# Side-chain replacements in a nanobody designed against a bacterial thioredoxin

The target was thioredoxin, a small disulfide-reducing protein, from an Omnitrophica bacterium. The site spanned a strand at the edge of its fold, neighbouring loops and a few helix residues.

Target sequence: MEKKLTGENFETEVIDSQTPVLVDFWAPWCGPCKMISPYIEELAKEYEGRLKVCKLSVDDAPEIATKYTIMSIPALMIFKEGKVMEKRAGAIGKSELEKFIRPYVA

Starting nanobody (VHH) sequence: QVQLQESGGGLVQPGGSLRLSCIASGRIFDLGSIGWFRQVPGKERTFVSGINYKKKREYYVNSVKGRFTISRDRAKNTVYLQMNSLKPEDTAVYYCAADDYRELRIYWGQGTQVTVSS

This is the structural model for those sequences.
Amino acid sequence: MEKKLTGENFETEVIDSQTPVLVDFWAPWCGPCKMISPYIEELAKEYEGRLKVCKLSVDDAPEIATKYTIMSIPALMIFKEGKVMEKRAGAIGKSELEKFIRPYVA
Amino acid sequence: QVQLQESGGGLVQPGGSLRLSCIASGRIFDLGSIGWFRQVPGKERTFVSGINYKKKREYYVNSVKGRFTISRDRAKNTVYLQMNSLKPEDTAVYYCAADDYRELRIYWGQGTQVTVSS
């Protein structure tokens, strides 16, 4: 299940998380973001308990998108122990998304 | 390594236009996104516009939508920011930035001043 991020819960949900976190940076007007959303949902279910999956609208929390220098969407970031471990820009298929996630989960 | 060089800043009256250029050189094949940030003295840099380097997809902060257009010339490895209908609140130093997603590294240019005043 994807968790909606805001400026108010970002630290608790992402930085303080005890499990690795995948953050999906998106916006409602972003067609490619919507195309990868089903893949992210599938992987969130598959890795439940081993990966926390969150989404952040760059329209709703632009200050966080700026902090992480998001310049295009969709963008994906892996956080582990409060640190950015990996990032990817652009829409990708499910197989590529799984390869992106797998090194960071048990 | 990636080097970024901005140009095109200057003084313009409200309602005027400027076109900023950012020339990228070096190891540019690994770039994910390239775009523009701006900074007012005493404040943090804020995002203006970006484009996916390999796939032409543009993004704009709400305050510049409809007034600014980002584009690129692949042959010249140059990204442009066409700024129309400029307002005093657009006054800032504008920085080009490039995201090397494979190395988790952001490259920055040196900045170009844009001043919008009557």
């Amino acid at each position: 299940m994807e968790k909606k991020l805001t400026g108010e819960n970002f630290e608790t949900e992402v930085i303080d998380s005890q499990t690795p976190v995948l953050v999906d940076f998106w916006a409602p007007w972003c067609g490619p973001c919507k195309m990868i959303s089903p893949y992210i949902e599938e992987l969130a279910k598959e890795y439940e308990g081993r990966l926390k999956v969150c989404k952040l609208s760059v329209d709703d929390a632009p200050e966080i998108a700026t902090k992480y220098t998001i310049m295009s969407i969709p963008a994906l970031m892996i956080f582990k122990e409060g640190k950015v471990m990996e990032k990817r820009a652009g829409a990708i298929g499910k197989s590529e998304l799984e390869k992106f996630i797998r090194p960071y989960v048990a | 390594q990636v080097q970024l060089q901005e140009s095109g800043g200057g003084l313009v009256q409200p309602g005027g236009s400027l076109r900023l250029s950012c020339i990228a050189s070096g190891r540019i094949f690994d770039l994910g996104s390239i775009g523009w940030f701006r900074q007012v003295p005493g404040k943090e840099r804020t995002f203006v516009s970006g484009i996916n380097y390999k796939k032409k997809r543009e993004y704009y902060v709400n305050s510049v939508k409809g007034r600014f257009t980002i584009s690129r010339d692949r042959a010249k490895n140059t990204v442009y920011l066409q700024m129309n209908s400029l307002k005093p609140e657009d006054t800032a130093v504008y920085y080009c930035a490039a995201d090397d997603y494979r190395e988790l590294r952001i490259y920055w240019g040196q900045g170009t001043q844009v001043t919008v005043s009557s």

Residues are numbered sequentially along each chain, not by an antibody scheme. Initially, binder residues S33, F37, F47, A97 and D99 surrounded target M71. The binder's CDR3 lay along target M85 to R88, while its CDR2 reached target W29, P32, V58 and A91. Every structure and outcome described here came from prediction, and none from experiment. Each candidate was made from, and compared with, the best design up to that point, called the working design.

## 1. Y101->L

Binding to the target, given Y101->L in CDR3, was predicted to stay about level. The tyrosine had rested against target K87 and R88, whereas leucine kept only the K87 contact. A smaller hydrophobic side chain apparently sufficed, perhaps by covering the lysine's aliphatic stem. The replacement was not kept.

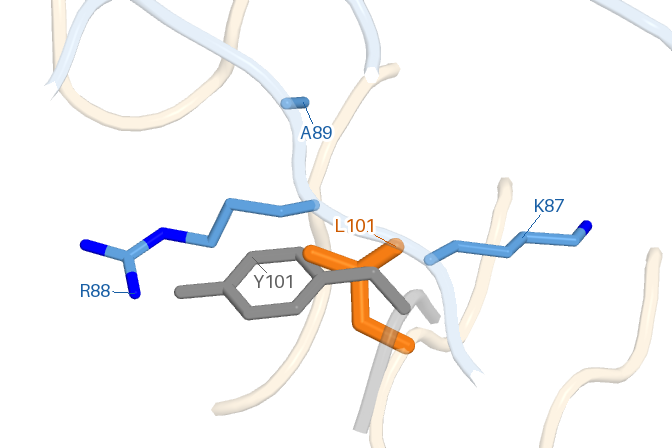
Binder Y101->L beside target K87, R88 and A89, with the old side chain gray, the new one orange and target residues blue. Throughout, dashed lines are the polar contacts of just the one model drawn; some don't hold up in repeat predictions, and the text doesn't count them.

## 2. Y59->I, Y101->H and L104->I

Relative to the working design, Y59->I, Y101->H and L104->I seemed to strongly disfavor the modelled complex. Binder Y59 had lain against target W29 and V58, Y101 against K87 and R88, and L104 against M85, E86 and K87. The candidate could not be placed reliably and was discarded. Two separate patches changed at once, so no single replacement could be blamed.

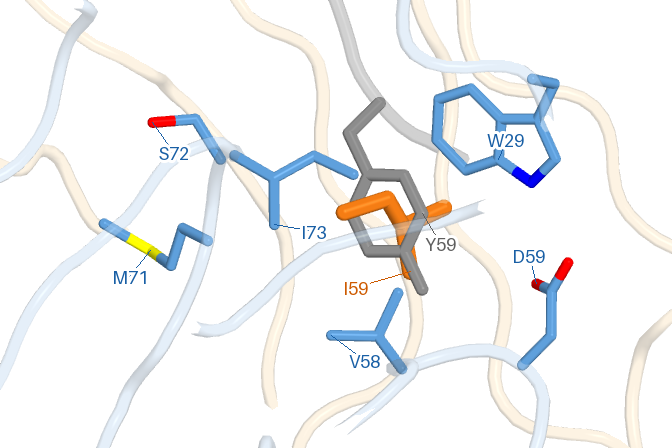
Binder Y59->I near target W29, V58, M71 and S72.

## 3. S33->A, G35->L and G50->N

In the mutant carrying S33->A, G35->L and G50->N, predicted target binding was greatly diminished. Binder S33 had contacted target M71 and hydrogen-bonded to S72, while both glycines only grazed M71. Alanine lacks the hydroxyl for that bond, and the two larger side chains might have crowded the methionine. No dependable pose emerged to test either idea, and the working design stood.

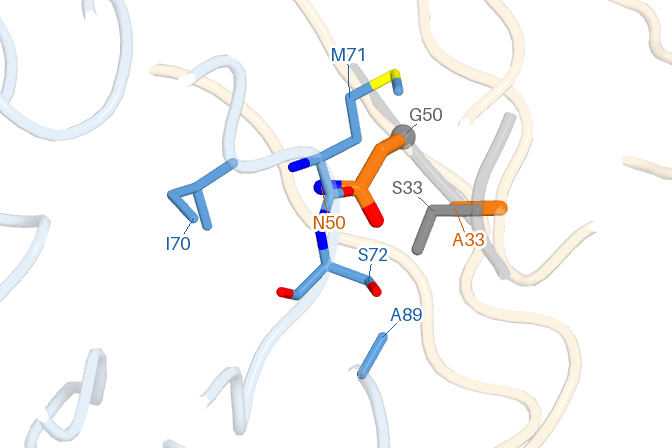
Binder S33->A and G50->N overlaid on the earlier design's pose, with target I70, M71, S72 and A89.

## 4. G50->I

By the model's reckoning, the G50->I variant was a far weaker binder than the working design. It had no well-defined position on the target and was rejected. Although binder G50 scarcely met target M71, its lack of a side chain probably left room that a branched isoleucine would take away.

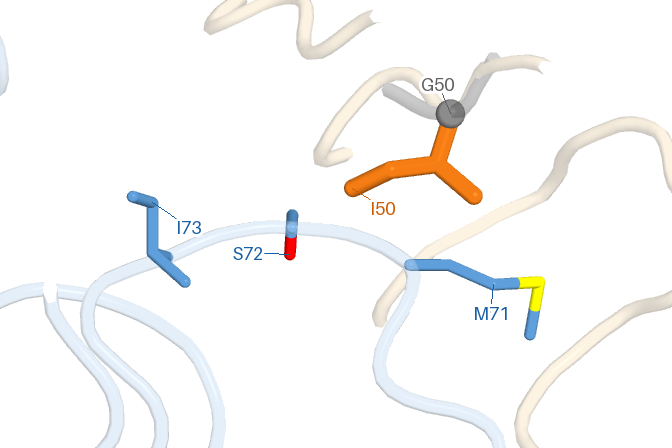
Binder G50->I overlaid on the earlier design's pose, with target M71, S72 and I73.

## 5. G50->A, K55->F and L104->Y

With G50->A, K55->F and L104->Y, predicted binding dropped sharply. Previously, binder G50 had bordered target M71, K55 had hydrogen-bonded to the backbone of target A91, and L104 had lain along target M85 to K87. The new contacts were too uncertain to read. Added bulk at 50 or 104 was a plausible but unisolated cause, and nothing was carried forward.

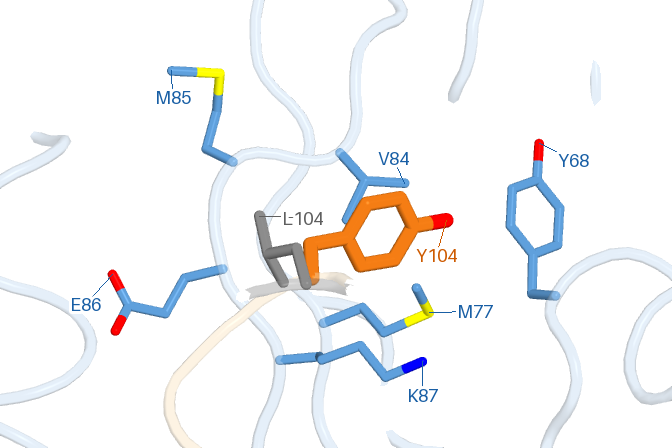
Binder L104->Y overlaid on the earlier design's pose, with target Y68, M77 and V84 to K87.

## 6. L104->W

Compared with the working design, L104->W appeared to make complex formation much less favorable in the model. Leucine had fitted against target M85, E86 and K87, but the tryptophan candidate found no convincing pose and was dropped. The large, rigid indole may have been too bulky for the space beside this strand.

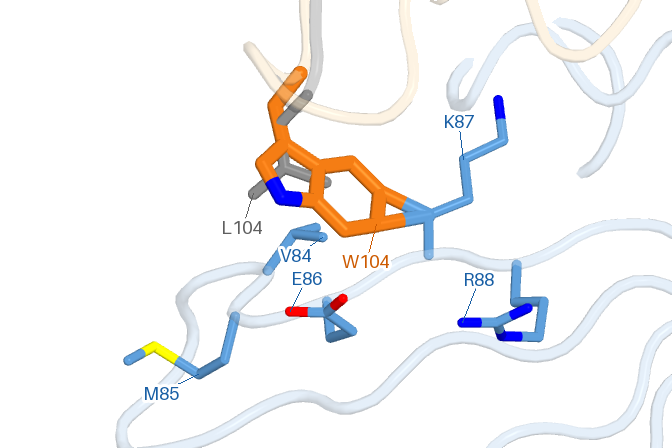
Binder L104->W beside target V84 to R88.

## 7. Y101->Q

The Y101->Q mutant showed greatly diminished computed binding. Tyrosine had leaned on target K87 and R88, whereas with glutamine the binder could not be positioned with confidence. Since the similarly sized leucine had been tolerated, the likely problem was polarity, an amide being a poor partner for the hydrocarbon stems of lysine and arginine. Tyrosine was retained.

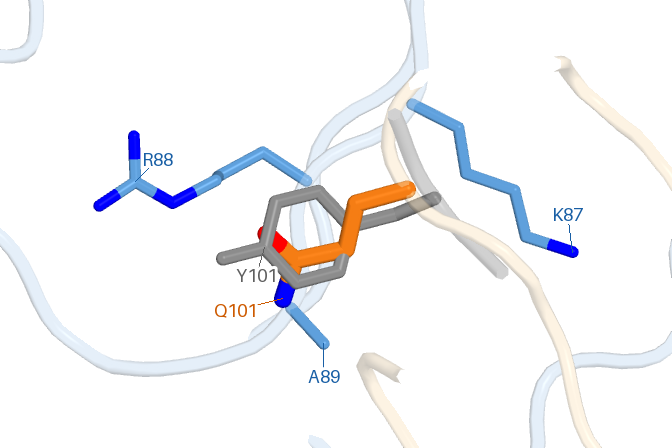
Binder Y101->Q beside target K87, R88 and A89.

## 8. I34->M

The model judged the I34->M variant about as good a binder as the working design. Both the old and the new CDR1 residue only brushed target M71, suggesting that this side chain contributed little directly to the interface. The working design was unchanged.

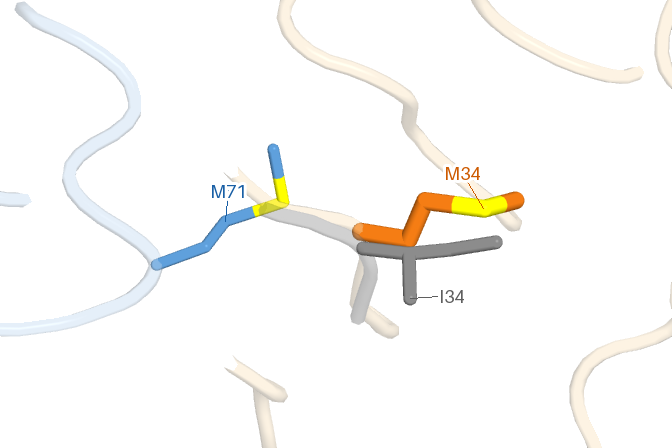
Binder I34->M near target M71.

## 9. Y101->F

Given Y101->F, binding was expected to remain roughly level. Phenylalanine preserved the contacts with target K87 and R88 and also reached A89, without evident benefit. The tyrosine hydroxyl thus seemed dispensable, consistent with a mainly nonpolar role for this position. The replacement was not adopted.

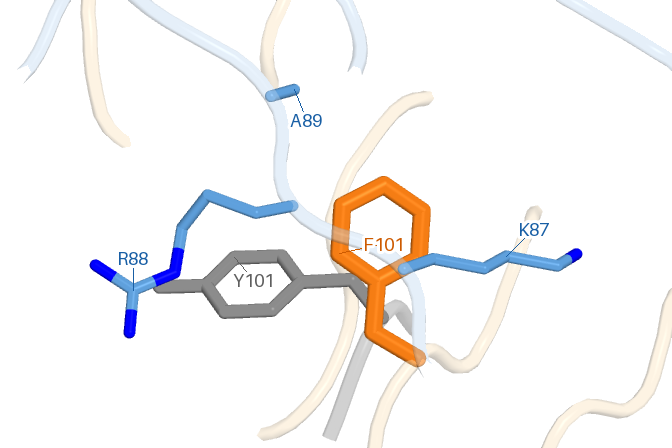
Binder Y101->F beside target K87, R88 and A89.

## 10. K55->Y

Relative to the working design, K55->Y in CDR2 was predicted to favor complex formation. Like lysine, tyrosine hydrogen-bonded to the backbone of target A91, and it also settled against target G90. Glycine leaves the main chain accessible to a flat ring, so added packing with the bond intact probably explained the gain. This candidate became the working design.

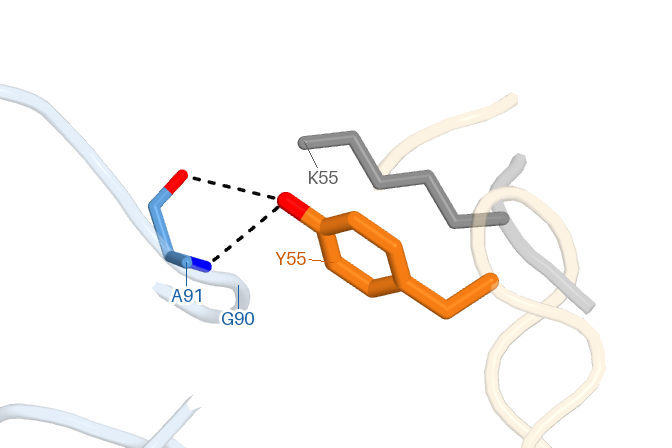
Binder K55->Y beside target G90 and A91.

## 11. N52->I

For the N52->I mutant, modelled target binding was severely diminished. Binder N52 had made only glancing contact with target S72 and A89, and the candidate yielded no trustworthy pose. Such light contacts did not explain so large a loss, although asparagine may have helped shape CDR2. The replacement was rejected.

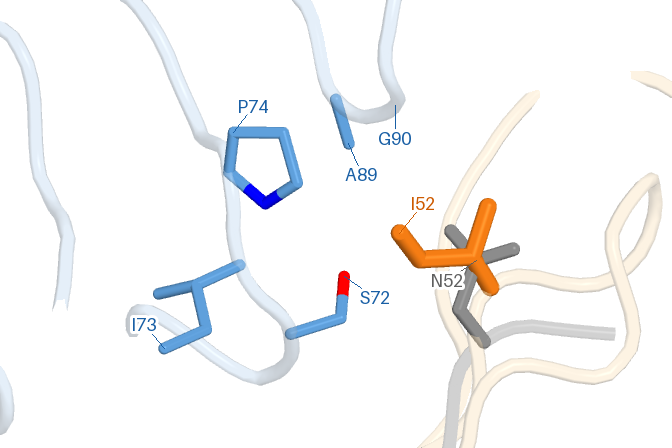
Binder N52->I near target S72, I73, P74, A89 and G90.

## 12. Y59->R

By the model's estimate, the Y59->R variant was a stronger binder than the working design. Tyrosine by then touched target W29, V58, M71 and S72. Arginine kept W29 and V58, gave up the others and formed a hydrogen bond to the backbone of target I70. Its long stem apparently maintained packing while its guanidinium group reached a main-chain carbonyl. R59 was carried forward alongside Y55.

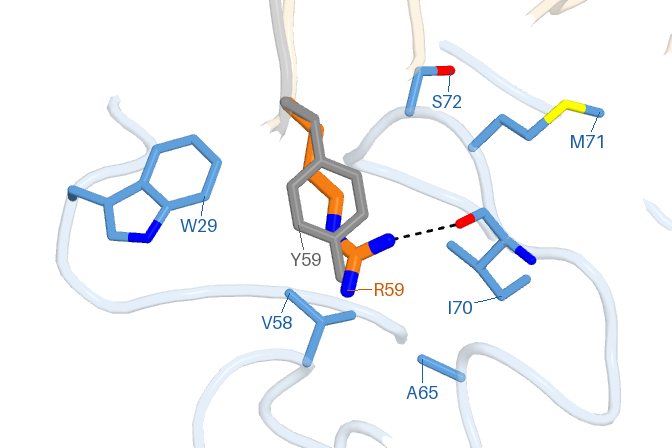
Binder Y59->R among target W29, V58, I70, M71 and S72.

## 13. I34->M

With I34->M introduced into the updated working design, predicted binding again stayed about level. Either residue made only marginal contact with target M71, so the CDR2 changes seemed not to have given this position a new role. Isoleucine remained in place.

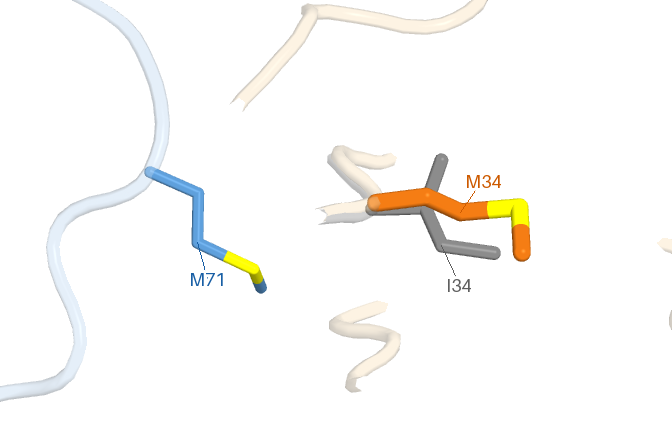
Binder I34->M shown with target M71.

## 14. R57->Q, R59->K and Y101->F

Against the working design, R57->Q, R59->K and Y101->F were computed to strongly disfavor complex formation. Binder R57 had pressed against target P32, but glutamine merely skimmed P32, I73 and P74. Binder K59 kept target V58 while losing W29 and the hydrogen bond to I70. F101 matched tyrosine's contacts with target K87, R88 and A89 and had been neutral earlier, which pointed to the CDR2 replacements without separating them. The candidate was set aside.

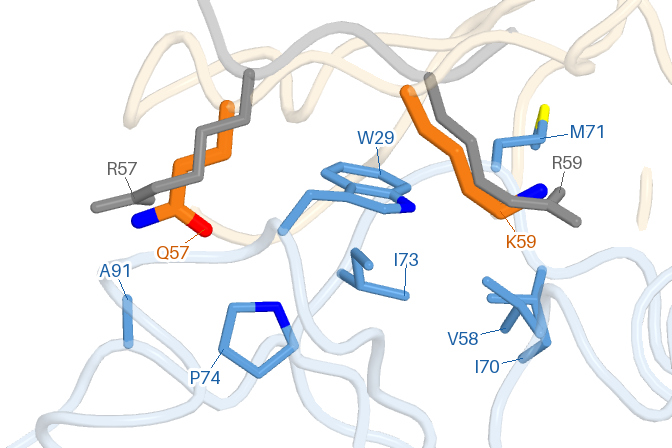
Binder R59->K and R57->Q near target W29, V58, I70, I73 and P74.

## 15. I34->M, E58->T and Y101->L

In the mutant combining I34->M, E58->T and Y101->L, predicted target binding was enhanced. Binder residue 34 still only grazed target M71, and T58 had no persistent contact where glutamate had brushed target W29. L101 held target K87 and R88 but not A89, and binder L104 lost a contact with target V84. These contacts did not account for the gain. Only E58->T had not already appeared neutral alone, but it was never isolated and could not be credited. All three replacements entered the working design.

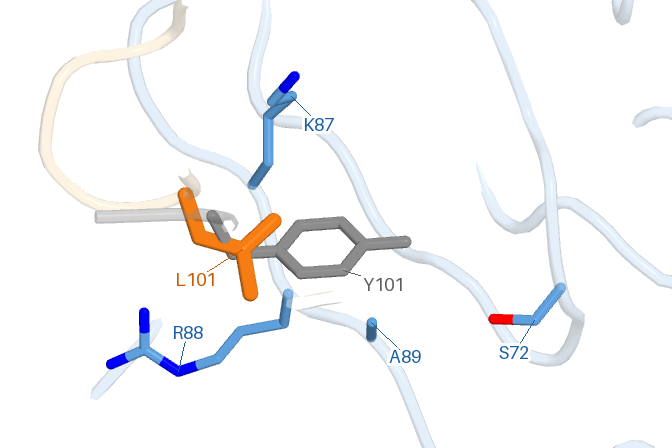
Binder Y101->L with target S72, K87, R88 and A89.

## 16. G32->I, S33->W and R59->L

The model rated the variant with G32->I, S33->W and R59->L a much weaker binder than the working design. Binder G32 had lightly touched target A89, S33 had engaged target M71 and S72, and R59 had contacted target V58, M71 and the I70 backbone. No reliable pose was obtained. Leucine cannot replace arginine's side-chain hydrogen bond, and tryptophan might have crowded M71, but the causes could not be separated. The candidate was discarded.

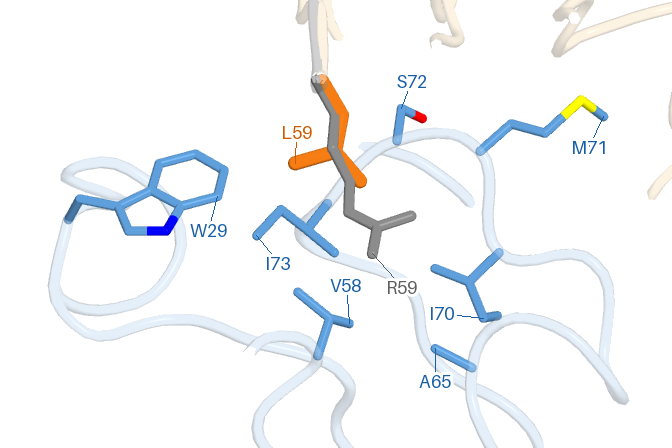
Binder R59->L overlaid on the earlier design's pose, with target W29, V58, I70 and M71.

## The resulting design and the target's preferences

Candidate 15 was the best overall, carrying I34->M, K55->Y, E58->T, Y59->R and Y101->L. It was predicted to bind far better than the starting nanobody, with a confidently modelled interface.

Final sequence: QVQLQESGGGLVQPGGSLRLSCIASGRIFDLGSMGWFRQVPGKERTFVSGINYKYKRTRYVNSVKGRFTISRDRAKNTVYLQMNSLKPEDTAVYYCAADDLRELRIYWGQGTQVTVSS

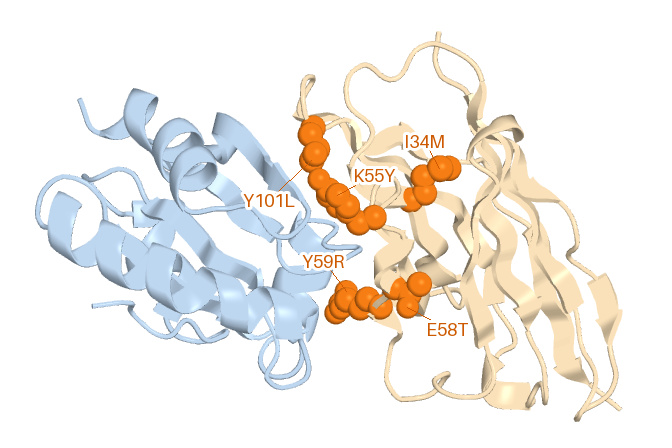
The whole final complex, with the target pale blue, the binder pale orange and side chains differing from the start as orange spheres.

The predictions favored a binder that cradled target M71 with S33, F37, F47, R59 and A97, while S33 hydrogen-bonded to target S72. Binder F37, I106 and W108 covered target T69, and D99 formed a salt bridge with target K87, although these positions were never varied.

In CDR2, the predictions favored arginine at 59, combining packing with a bond to the target I70 backbone, and the best design retained R57 against target P32. Tyrosine was preferred to lysine at 55, though its contacts with target G90 and A91 were not evident in the final interface. Along the target strand, binder position 101 accepted leucine, phenylalanine or tyrosine, suggesting a need for nonpolar surface, while leucine suited 104.

The single replacements to avoid, according to the predictions, were a branched side chain in place of G50, a bulky indole at 104, a polar amide at 101 and isoleucine in place of N52. Replacing S33, R57 or R59 also looked unfavorable, but that evidence came only from combinations.